Engineer: This site mixes acidic and basic side chains with exposed aromatic rings, so a binder has to negotiate charge and packing together. The target is a cold shock domain-containing protein from Chitinophagaceae, and the binder is an antibody Fv.

Target sequence: MRKGVVSYFNSGKGFGFIEDHENGRRLFVHQSSADLMLQEGLEVFFESERGPKGYTAVHVSGSKPQEIQ

Starting design: VH: EVKLDETGGGLVQPGRPMKLSCVASGFSIRNIFINWVRQSPEKGLEWVAQIYSEDEDVETYYSDSVKGRFTISRDDSKSSVYLQMNNLRVEDMGIYYCTGYYNRKVYWGQGTSVTVSS VL: DVVMTQTPLSLPVSLGDQASISCRSSQSDPLAIANSENRWYLQKPGQSPKVLIYKYSNRASGVPDRFSGSGSGTDFTLKISRVEAEDLGVYFCSQDLEHSITFGGGTKLEIK

Predicted starting complex, target first:
């Protein structure tokens, strides 16, 4: 389970990118892979999955209300 | 303390090889992107190569100017990344930095100088 | 291939002046822009580059508030409200793409 932030989200098309907190990798994410409404700036937990067009974020869930730091 | 330290620079004649090392301290380079960036008065800062590896899967990327001549590699047991530079040219001279992103921060080493001269 | 156009290349100032530096990326693909990271660096003589600003406008830890960044997409600007001697050096913008980094040509901030 990895942690990151939604760095970009297109609400009209339902996709965006998550920036991984540890290594800075940006992973494609579709709204259908999340259990909450995605928006830019949202902190999330996710898993990385390799697909035909690179890495994607799956099983995306919200972070707790209080920031870890 | 998190830091990157480059070594291996020096004077080399055109056409000869040189190998640079970048040692990471205070963090594991597993699942971390490490880049080599060089700097010269003529071209400023210029990206050279990138390595990322997750266990046994290694991804490497090169700028067009060095592709086929330079090889980036790593040794996780030594927390090190290497840049093997073959067939060096005068336009390759400059200060070589390794740089990486770890835990929301960007780190740069101090640089190692490469002089390519007859 | 993406080019970062940074202006001006040389910026002579008096201490206490305002300074403004601009960068423009030639990247035209909206997805590549969305999947990128933009930074400003200061390199003082004899040192490696240090991050000043990331994500257009966020100051890195320990960076004075006289530094401010702005912009979006392919255009972004660094401003210094009152130049101090410790600010002298060369400023670079950058854009991190998926597997590469593109740098601006640099702006030398120096006393006129």
């Amino acid at each position: 389970m990895r942690k990151g932030v939604v760095s970009y989200f297109n609400s009209g098309k339902g996709f965006g990118f998550i920036e991984d907190h540890e290594n800075g990798r940006r992973l494609f994410v579709h709204q259908s892979s999340a259990d909450l409404m995605l928006q830019e700036g949202l902190e999330v937990f996710f898993e990385s999955e390799r697909g035909p067009k690179g890495y994607t974020a799956v099983h995306v869930s919200g972070s707790k209300p209080q920031e870890i730091q | 303390e998190v830091k990157l330290d480059e070594t291996g620079g020096g004077l080399v004649q055109p056409g000869r090889p040189m190998k640079l090392s970048c040692v990471a301290s205070g963090f594991s380079i597993r699942n971390i992107f490490i880049n080599w960036v060089r700097q010269s008065p003529e071209k400023g800062l210029e990206w050279v190569a990138q390595i990322y590896s997750e266990d046994e899967d290694v991804e490497t990327y090169y700028s067009d100017s060095v592709k086929g001549r330079f090889t980036i590699s790593r040794d996780d047991s030594k927390s090190s990344v290497y840049l093997q530079m073959n067939n060096l040219r005068v336009e390759d001279m400059g200060i070589y930095y390794c740089t990486g992103y770890y835990n929301r921060k960007v780190y740069w080493g101090q640089g190692t100088s490469v002089t390519v001269s007859s | 291939d993406v080019v970062m156009t940074q202006t001006p290349l040389s910026l002579p100032v008096s201490l206490g002046d305002q300074a403004s530096i601009s960068c423009r990326s030639s990247q035209s693909d909206p997805l590549a822009i969305a999947n990128s990271e933009n930074r400003w660096y200061l390199q003082k003589p004899g040192q490696s580059p240090k991050v000043l600003i990331y994500k257009y406008s966020n100051r890195a830890s320990g960076v004075p508030d006289r530094f401010s960044g702005s912009g979006s997409g392919t255009d972004f600007t660094l401003k210094i409200s009152r130049v101090e001697a410790e600010d002298l050096g060369v400023y670079f913008c950058s854009q991190d793409l998926e597997h590469s980094i593109t740098f601006g040509g640099g702006t030398k901030l120096e006393i006129k």

How do they fit together?

Analyst: The structures and outcomes here are all computed, with no experiment behind them. HC and LC mark the binder's heavy and light chains, each numbered sequentially, and unmarked residues are the target's. The heavy chain wraps the His21 to Asn23 loop and neighbouring Arg25. The light chain covers Tyr8, Phe15 and Phe17 on the strands and reaches Glu19 and Arg26. Each round is compared with the reference, the best design so far.

Engineer: Would HC Tyr101Thr + HC Arg104Ile be a gain or a loss for binding?

Analyst: A predicted loss. HC Tyr101 hydrogen-bonds to Glu19 and lies against Glu22, Asn23 and Gly24, while threonine reaches only Asn23. Isoleucine keeps the packing and backbone bond between HC 104 and His21, but gives up another hydrogen bond there and the salt bridge to Glu43. Either change could be responsible.

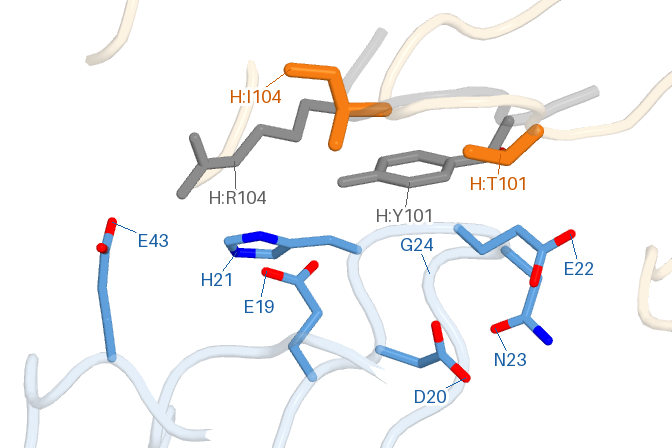
HC Tyr101Thr + HC Arg104Ile beside Glu19 to Gly24 and Glu43, with old side chains gray, new ones orange and target residues blue. The close-ups each come from a single predicted structure, whose polar contacts are dashed; the description keeps to bonds found in a majority of the models.

Engineer: With LC Leu31Ile + LC Ser36Arg, does the binder become less sticky?

Analyst: Yes, it is modelled as less sticky. LC 31 shifts from Phe15 to Phe17, and LC 36 loses its backbone hydrogen bond to Arg26. Placing arginine near arginine may add repulsion, though the changes aren't separated.

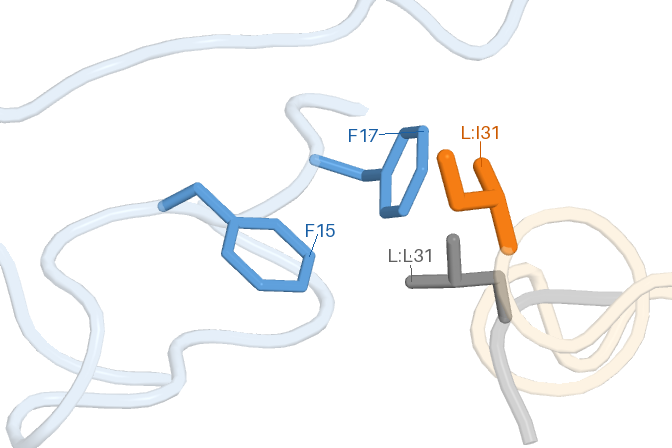
LC Leu31Ile with Phe15 and Phe17.

Engineer: Does HC Tyr101Leu disrupt association?

Analyst: No, predicted association is about the same. Leucine keeps only the Asn23 contact, so the tyrosine's bond to Glu19 and its wider packing appear dispensable. That casts some suspicion on HC Arg104Ile in the first round, although leucine isn't threonine.

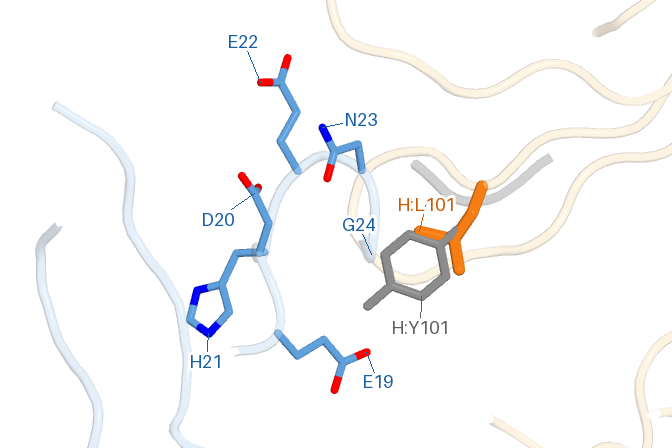
HC Tyr101Leu beside the stretch from Glu19 to Gly24.

Engineer: Is HC Asp57Trp a gain or a loss?

Analyst: A computed gain, and it becomes the reference. The aspartate has no consistent partner, whereas tryptophan rests against Arg50 and hydrogen-bonds to Tyr55. HC Glu59 also bonds to Tyr55, while HC Tyr101 lets go of Glu19. An indole's broad face suits arginine, so extending the interface is a plausible explanation.

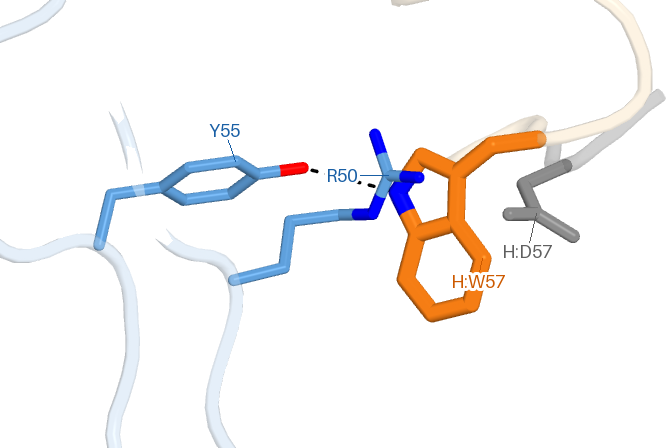
HC Asp57Trp with Arg50 and Tyr55.

Engineer: Does HC Asn31Gly + HC Ile32Lys make it less sticky?

Analyst: No, stickier by prediction, and both changes enter the reference. HC 31 bonds to Asn23 through backbone, which glycine preserves. Lysine's long chain packs against Glu22 and Asn23 as isoleucine does, and its amine adds a salt bridge to Glu22. HC Tyr101 regains Glu19, and LC Leu97 forms a backbone hydrogen bond to Arg26. The salt bridge is an attractive explanation, but it isn't isolated.

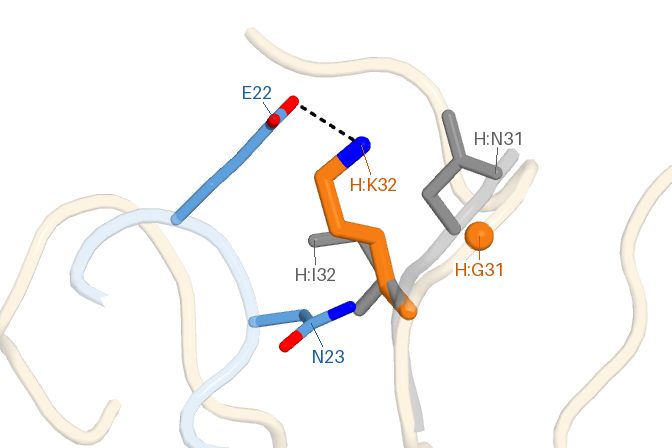
HC Asn31Gly + HC Ile32Lys with Glu22 and Asn23.

Engineer: Would HC Lys32Gly + HC Tyr101Asn disrupt association?

Analyst: Yes, severely in the model. Glycine removes the salt bridge and packing at Glu22, while asparagine loses Glu19 and only grazes Glu22 to Gly24. Stripping two side chains from the same loop probably leaves it poorly held.

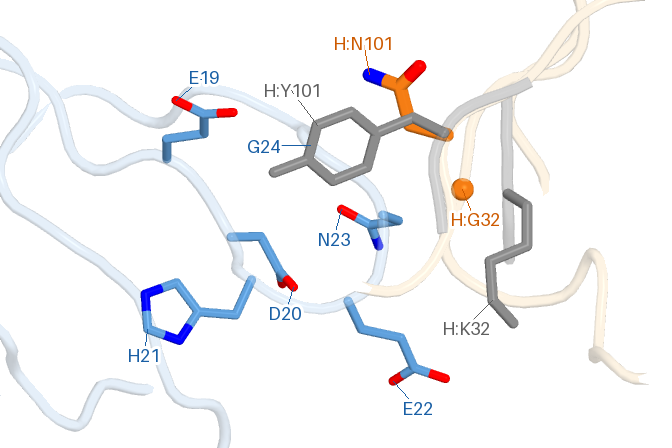
HC Lys32Gly + HC Tyr101Asn around Glu19 to Gly24.

Engineer: Gain or loss for HC Trp57Arg + HC Arg104Asp?

Analyst: A loss is predicted. HC Arg57 still touches Arg50, but sets like charges together and drops the Tyr55 bond. HC Asp104 holds His21 yet cannot form a salt bridge with Glu43. Both charge changes look unhelpful, and their shares are unknown.

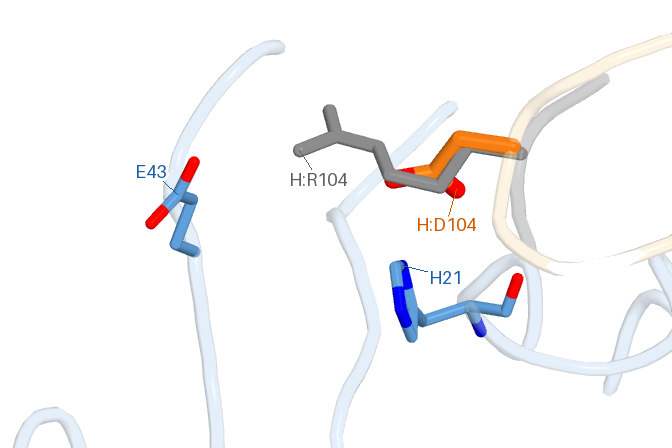
HC Arg104Asp with His21 and Glu43.

Engineer: Is the binder less sticky with HC Arg104His + LC Asn35Tyr?

Analyst: Yes, far less by prediction. In the reference, HC Arg104 engages His21 and Glu43, and LC Asn35 packs against Phe17 and hydrogen-bonds to Arg26. The variant has no reliable modelled placement, so its contacts can't explain the result.

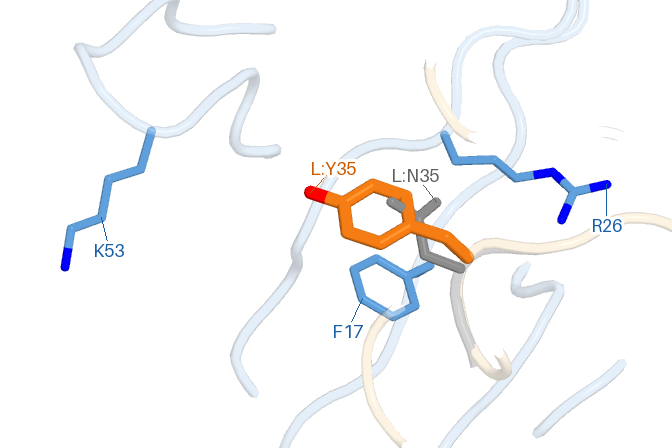
LC Asn35Tyr with Phe17, Arg26 and Lys53.

Engineer: Does HC Tyr52Phe + HC Arg104His disturb association?

Analyst: Yes, computed association weakens. Phenylalanine preserves the packing on Arg25. Histidine touches and hydrogen-bonds to His21, but the backbone pairing and the Glu43 salt bridge disappear. That points toward HC 104, without clearing the missing hydroxyl at HC 52.

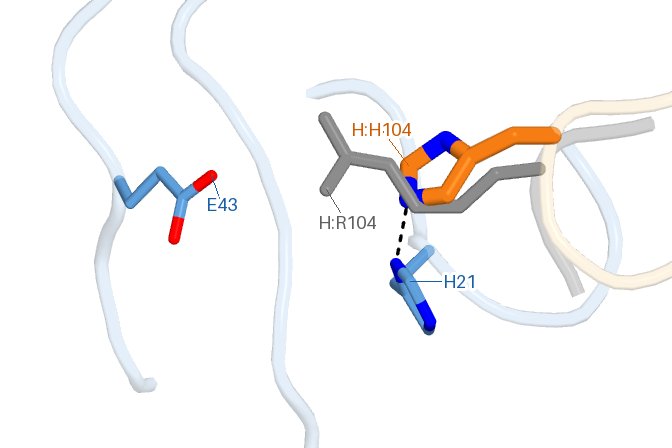
HC Arg104His with His21 and Glu43.

Engineer: Would HC Asn103His + HC Arg104Leu help or hurt?

Analyst: It is expected to hurt binding. Both positions keep their backbone bonds, to Glu22 and His21 respectively, and leucine still packs on His21. The Glu43 salt bridge goes, as does the bond from HC Tyr101 to Glu19. Backbone pairing alone seems insufficient.

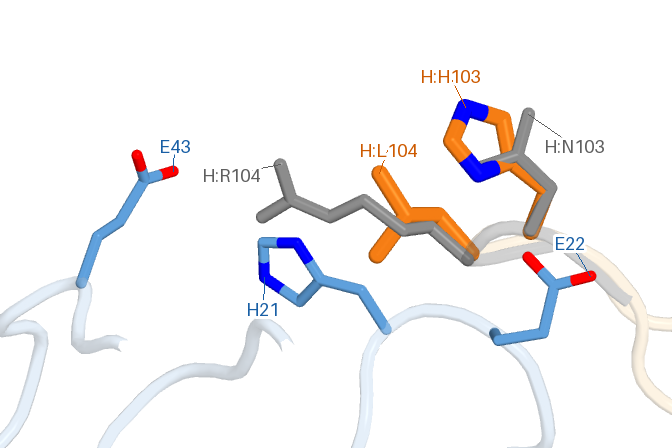
HC Asn103His + HC Arg104Leu with His21, Glu22 and Glu43.

Engineer: Does stickiness fall with HC Tyr52Ser + HC Asn103Ser?

Analyst: Yes, it is predicted to fall. HC Ser103 retains the backbone bond to Glu22, but HC Ser52 hardly reaches Arg25. HC Glu54 takes over the Arg25 salt bridge from HC Glu59, and both hydrogen bonds to Tyr55 vanish. The ring at HC 52 may help organize this corner.

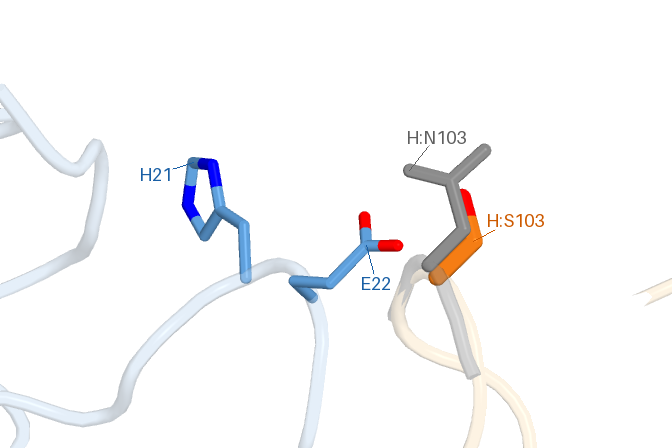
HC Asn103Ser with His21 and Glu22.

Engineer: Is association disrupted by HC Tyr102Asn + LC Asn35Tyr?

Analyst: Yes, heavily in the prediction. HC 102 largely withdraws from Glu22. LC Tyr35 touches Phe17 and bonds to Arg26, but LC Asp96 and LC Leu97 lose their backbone bonds to that arginine. Both designs with LC Tyr35 fare much worse, suggesting crowding, though each carries a second change.

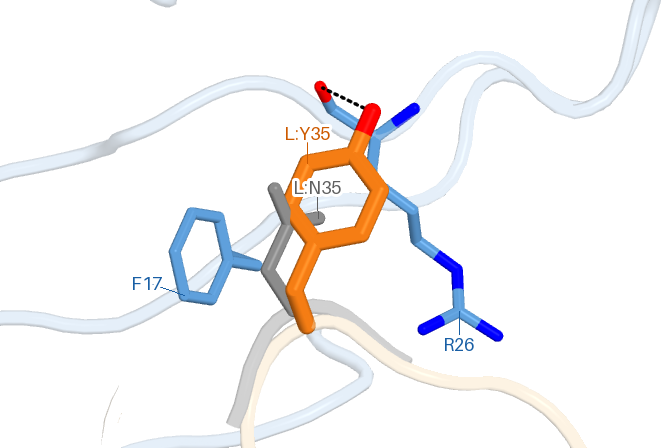
LC Asn35Tyr with Phe17 and Arg26.

Engineer: Would HC Arg104Tyr be a gain or a loss?

Analyst: A large predicted loss, from a single change. Tyrosine keeps the His21 packing and backbone bond and adds contact with Val5, but the Glu43 salt bridge and the LC Leu97 bond to Arg26 go. Extra packing apparently can't replace a flexible, positive side chain beside this acidic surface.

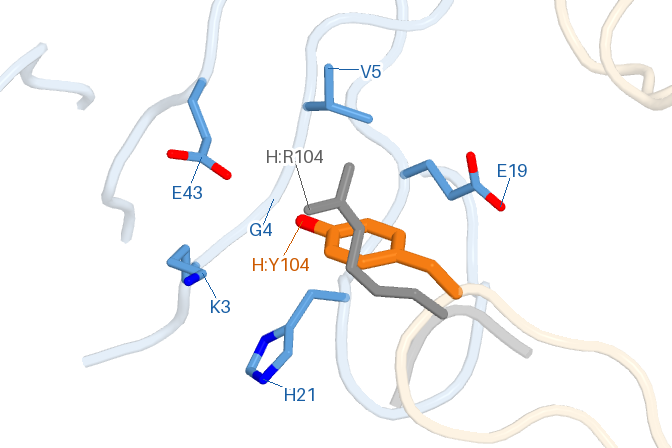
HC Arg104Tyr among Lys3, Gly4, Val5, Glu19, His21 and Glu43.

Engineer: With LC Asn35Ser + LC Glu37Leu, is it less sticky?

Analyst: No, it is modelled as stickier, and this is the new reference. Serine keeps the Phe17 contact and backbone bond to Arg26, giving up another hydrogen bond there. LC Glu37 sits close to the similarly charged Glu19, whereas leucine packs against Glu19 and Arg26. HC Phe33 also gains contact with Asn23. Trading repulsion for packing is a likely benefit, but the credit belongs to the pair.

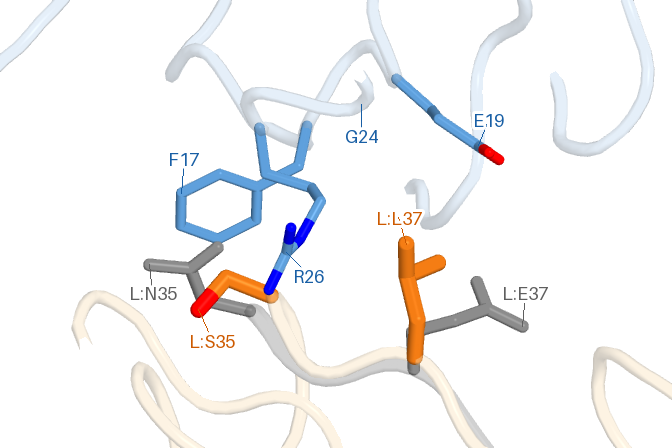
LC Asn35Ser + LC Glu37Leu with Phe17, Glu19, Gly24 and Arg26.

Engineer: Does HC Trp57Ile + HC Asn103Ser disrupt association?

Analyst: No, computed association is essentially unaffected, and the reference stays. Serine preserves the backbone bonds to His21 and Glu22. Isoleucine only brushes Arg50 and Tyr55, so the contacts don't explain the tie. Perhaps part of tryptophan's earlier benefit comes from removing aspartate.

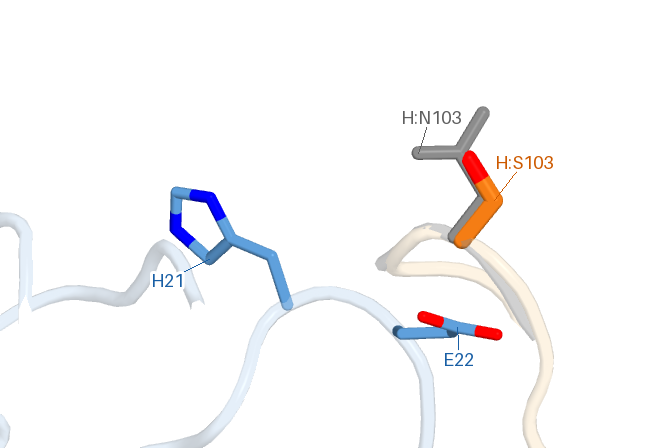
HC Asn103Ser beside His21 and Glu22.

Engineer: Is HC Phe33Gln a gain or a loss?

Analyst: A modelled loss. The ring lies against Asn23 and Arg25, and glutamine scarcely meets either. HC Tyr102 and HC Asn103 also lose their hold on Glu22, suggesting that the ring helps seat the loop.

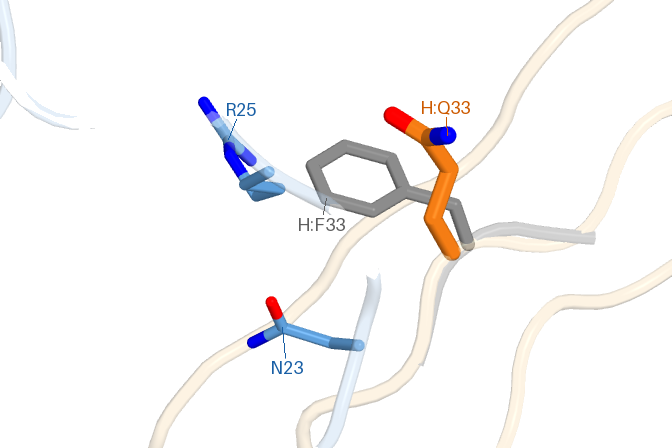
HC Phe33Gln with Asn23 and Arg25.

Engineer: Does HC Tyr102Met leave the binder less sticky?

Analyst: No, about equally sticky by prediction, so it isn't adopted. Methionine gives up most of the packing on Glu22, while HC Tyr101 gains packing on Glu19. Either that compensates or the original contact matters little.

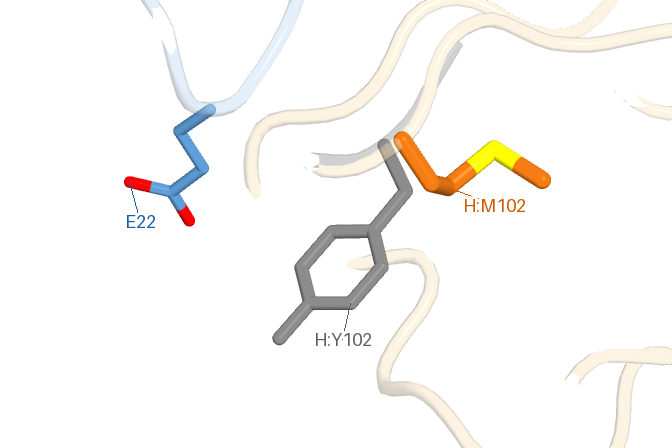
HC Tyr102Met with Glu22.

Engineer: Which design is best overall?

Analyst: The one carrying HC Asn31Gly + HC Ile32Lys + HC Asp57Trp + LC Asn35Ser + LC Glu37Leu. Its predicted binding is far better than the starting design's, with a confidently modelled interface.

Final design: VH: EVKLDETGGGLVQPGRPMKLSCVASGFSIRGKFINWVRQSPEKGLEWVAQIYSEDEWVETYYSDSVKGRFTISRDDSKSSVYLQMNNLRVEDMGIYYCTGYYNRKVYWGQGTSVTVSS VL: DVVMTQTPLSLPVSLGDQASISCRSSQSDPLAIASSLNRWYLQKPGQSPKVLIYKYSNRASGVPDRFSGSGSGTDFTLKISRVEAEDLGVYFCSQDLEHSITFGGGTKLEIK

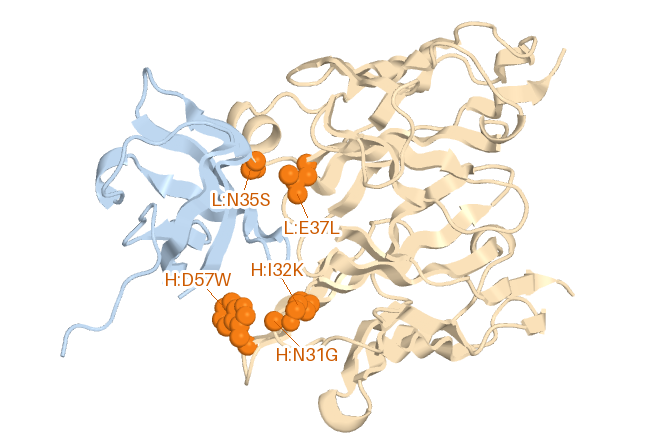
The whole final complex, with the target pale blue, the binder pale orange and side chains that differ from the start as orange spheres.

Engineer: What does this target want from a binder?

Analyst: The predictions favor holding the His21 to Asn23 loop with backbone bonds from HC 31, 103 and 104, plus a lysine at HC 32 pairing with Glu22. They favor arginine at HC 104, since every design replacing it fares worse. The reason is less certain, because the final model keeps its His21 contacts but lacks the Glu43 salt bridge and places it near Lys3.

Around Arg25, they favor rings at HC 33 and probably HC 52, with HC Glu59 supplying the opposite charge. HC 57 suits tryptophan, though isoleucine appears tolerated. Leucine can stand in at HC 101, and methionine at HC 102.

On the light chain, they favor LC Leu31 and LC Ala34 against the aromatic patch, a small residue at LC 35, leucine at LC 37, LC Lys55 pairing with Glu19, and backbone bonds to Arg26. They argue against like charges near Glu19, Arg26 or Arg50, bulk at LC 35, and shrinking HC 32 and HC 101 together, though these warnings all rest on paired changes.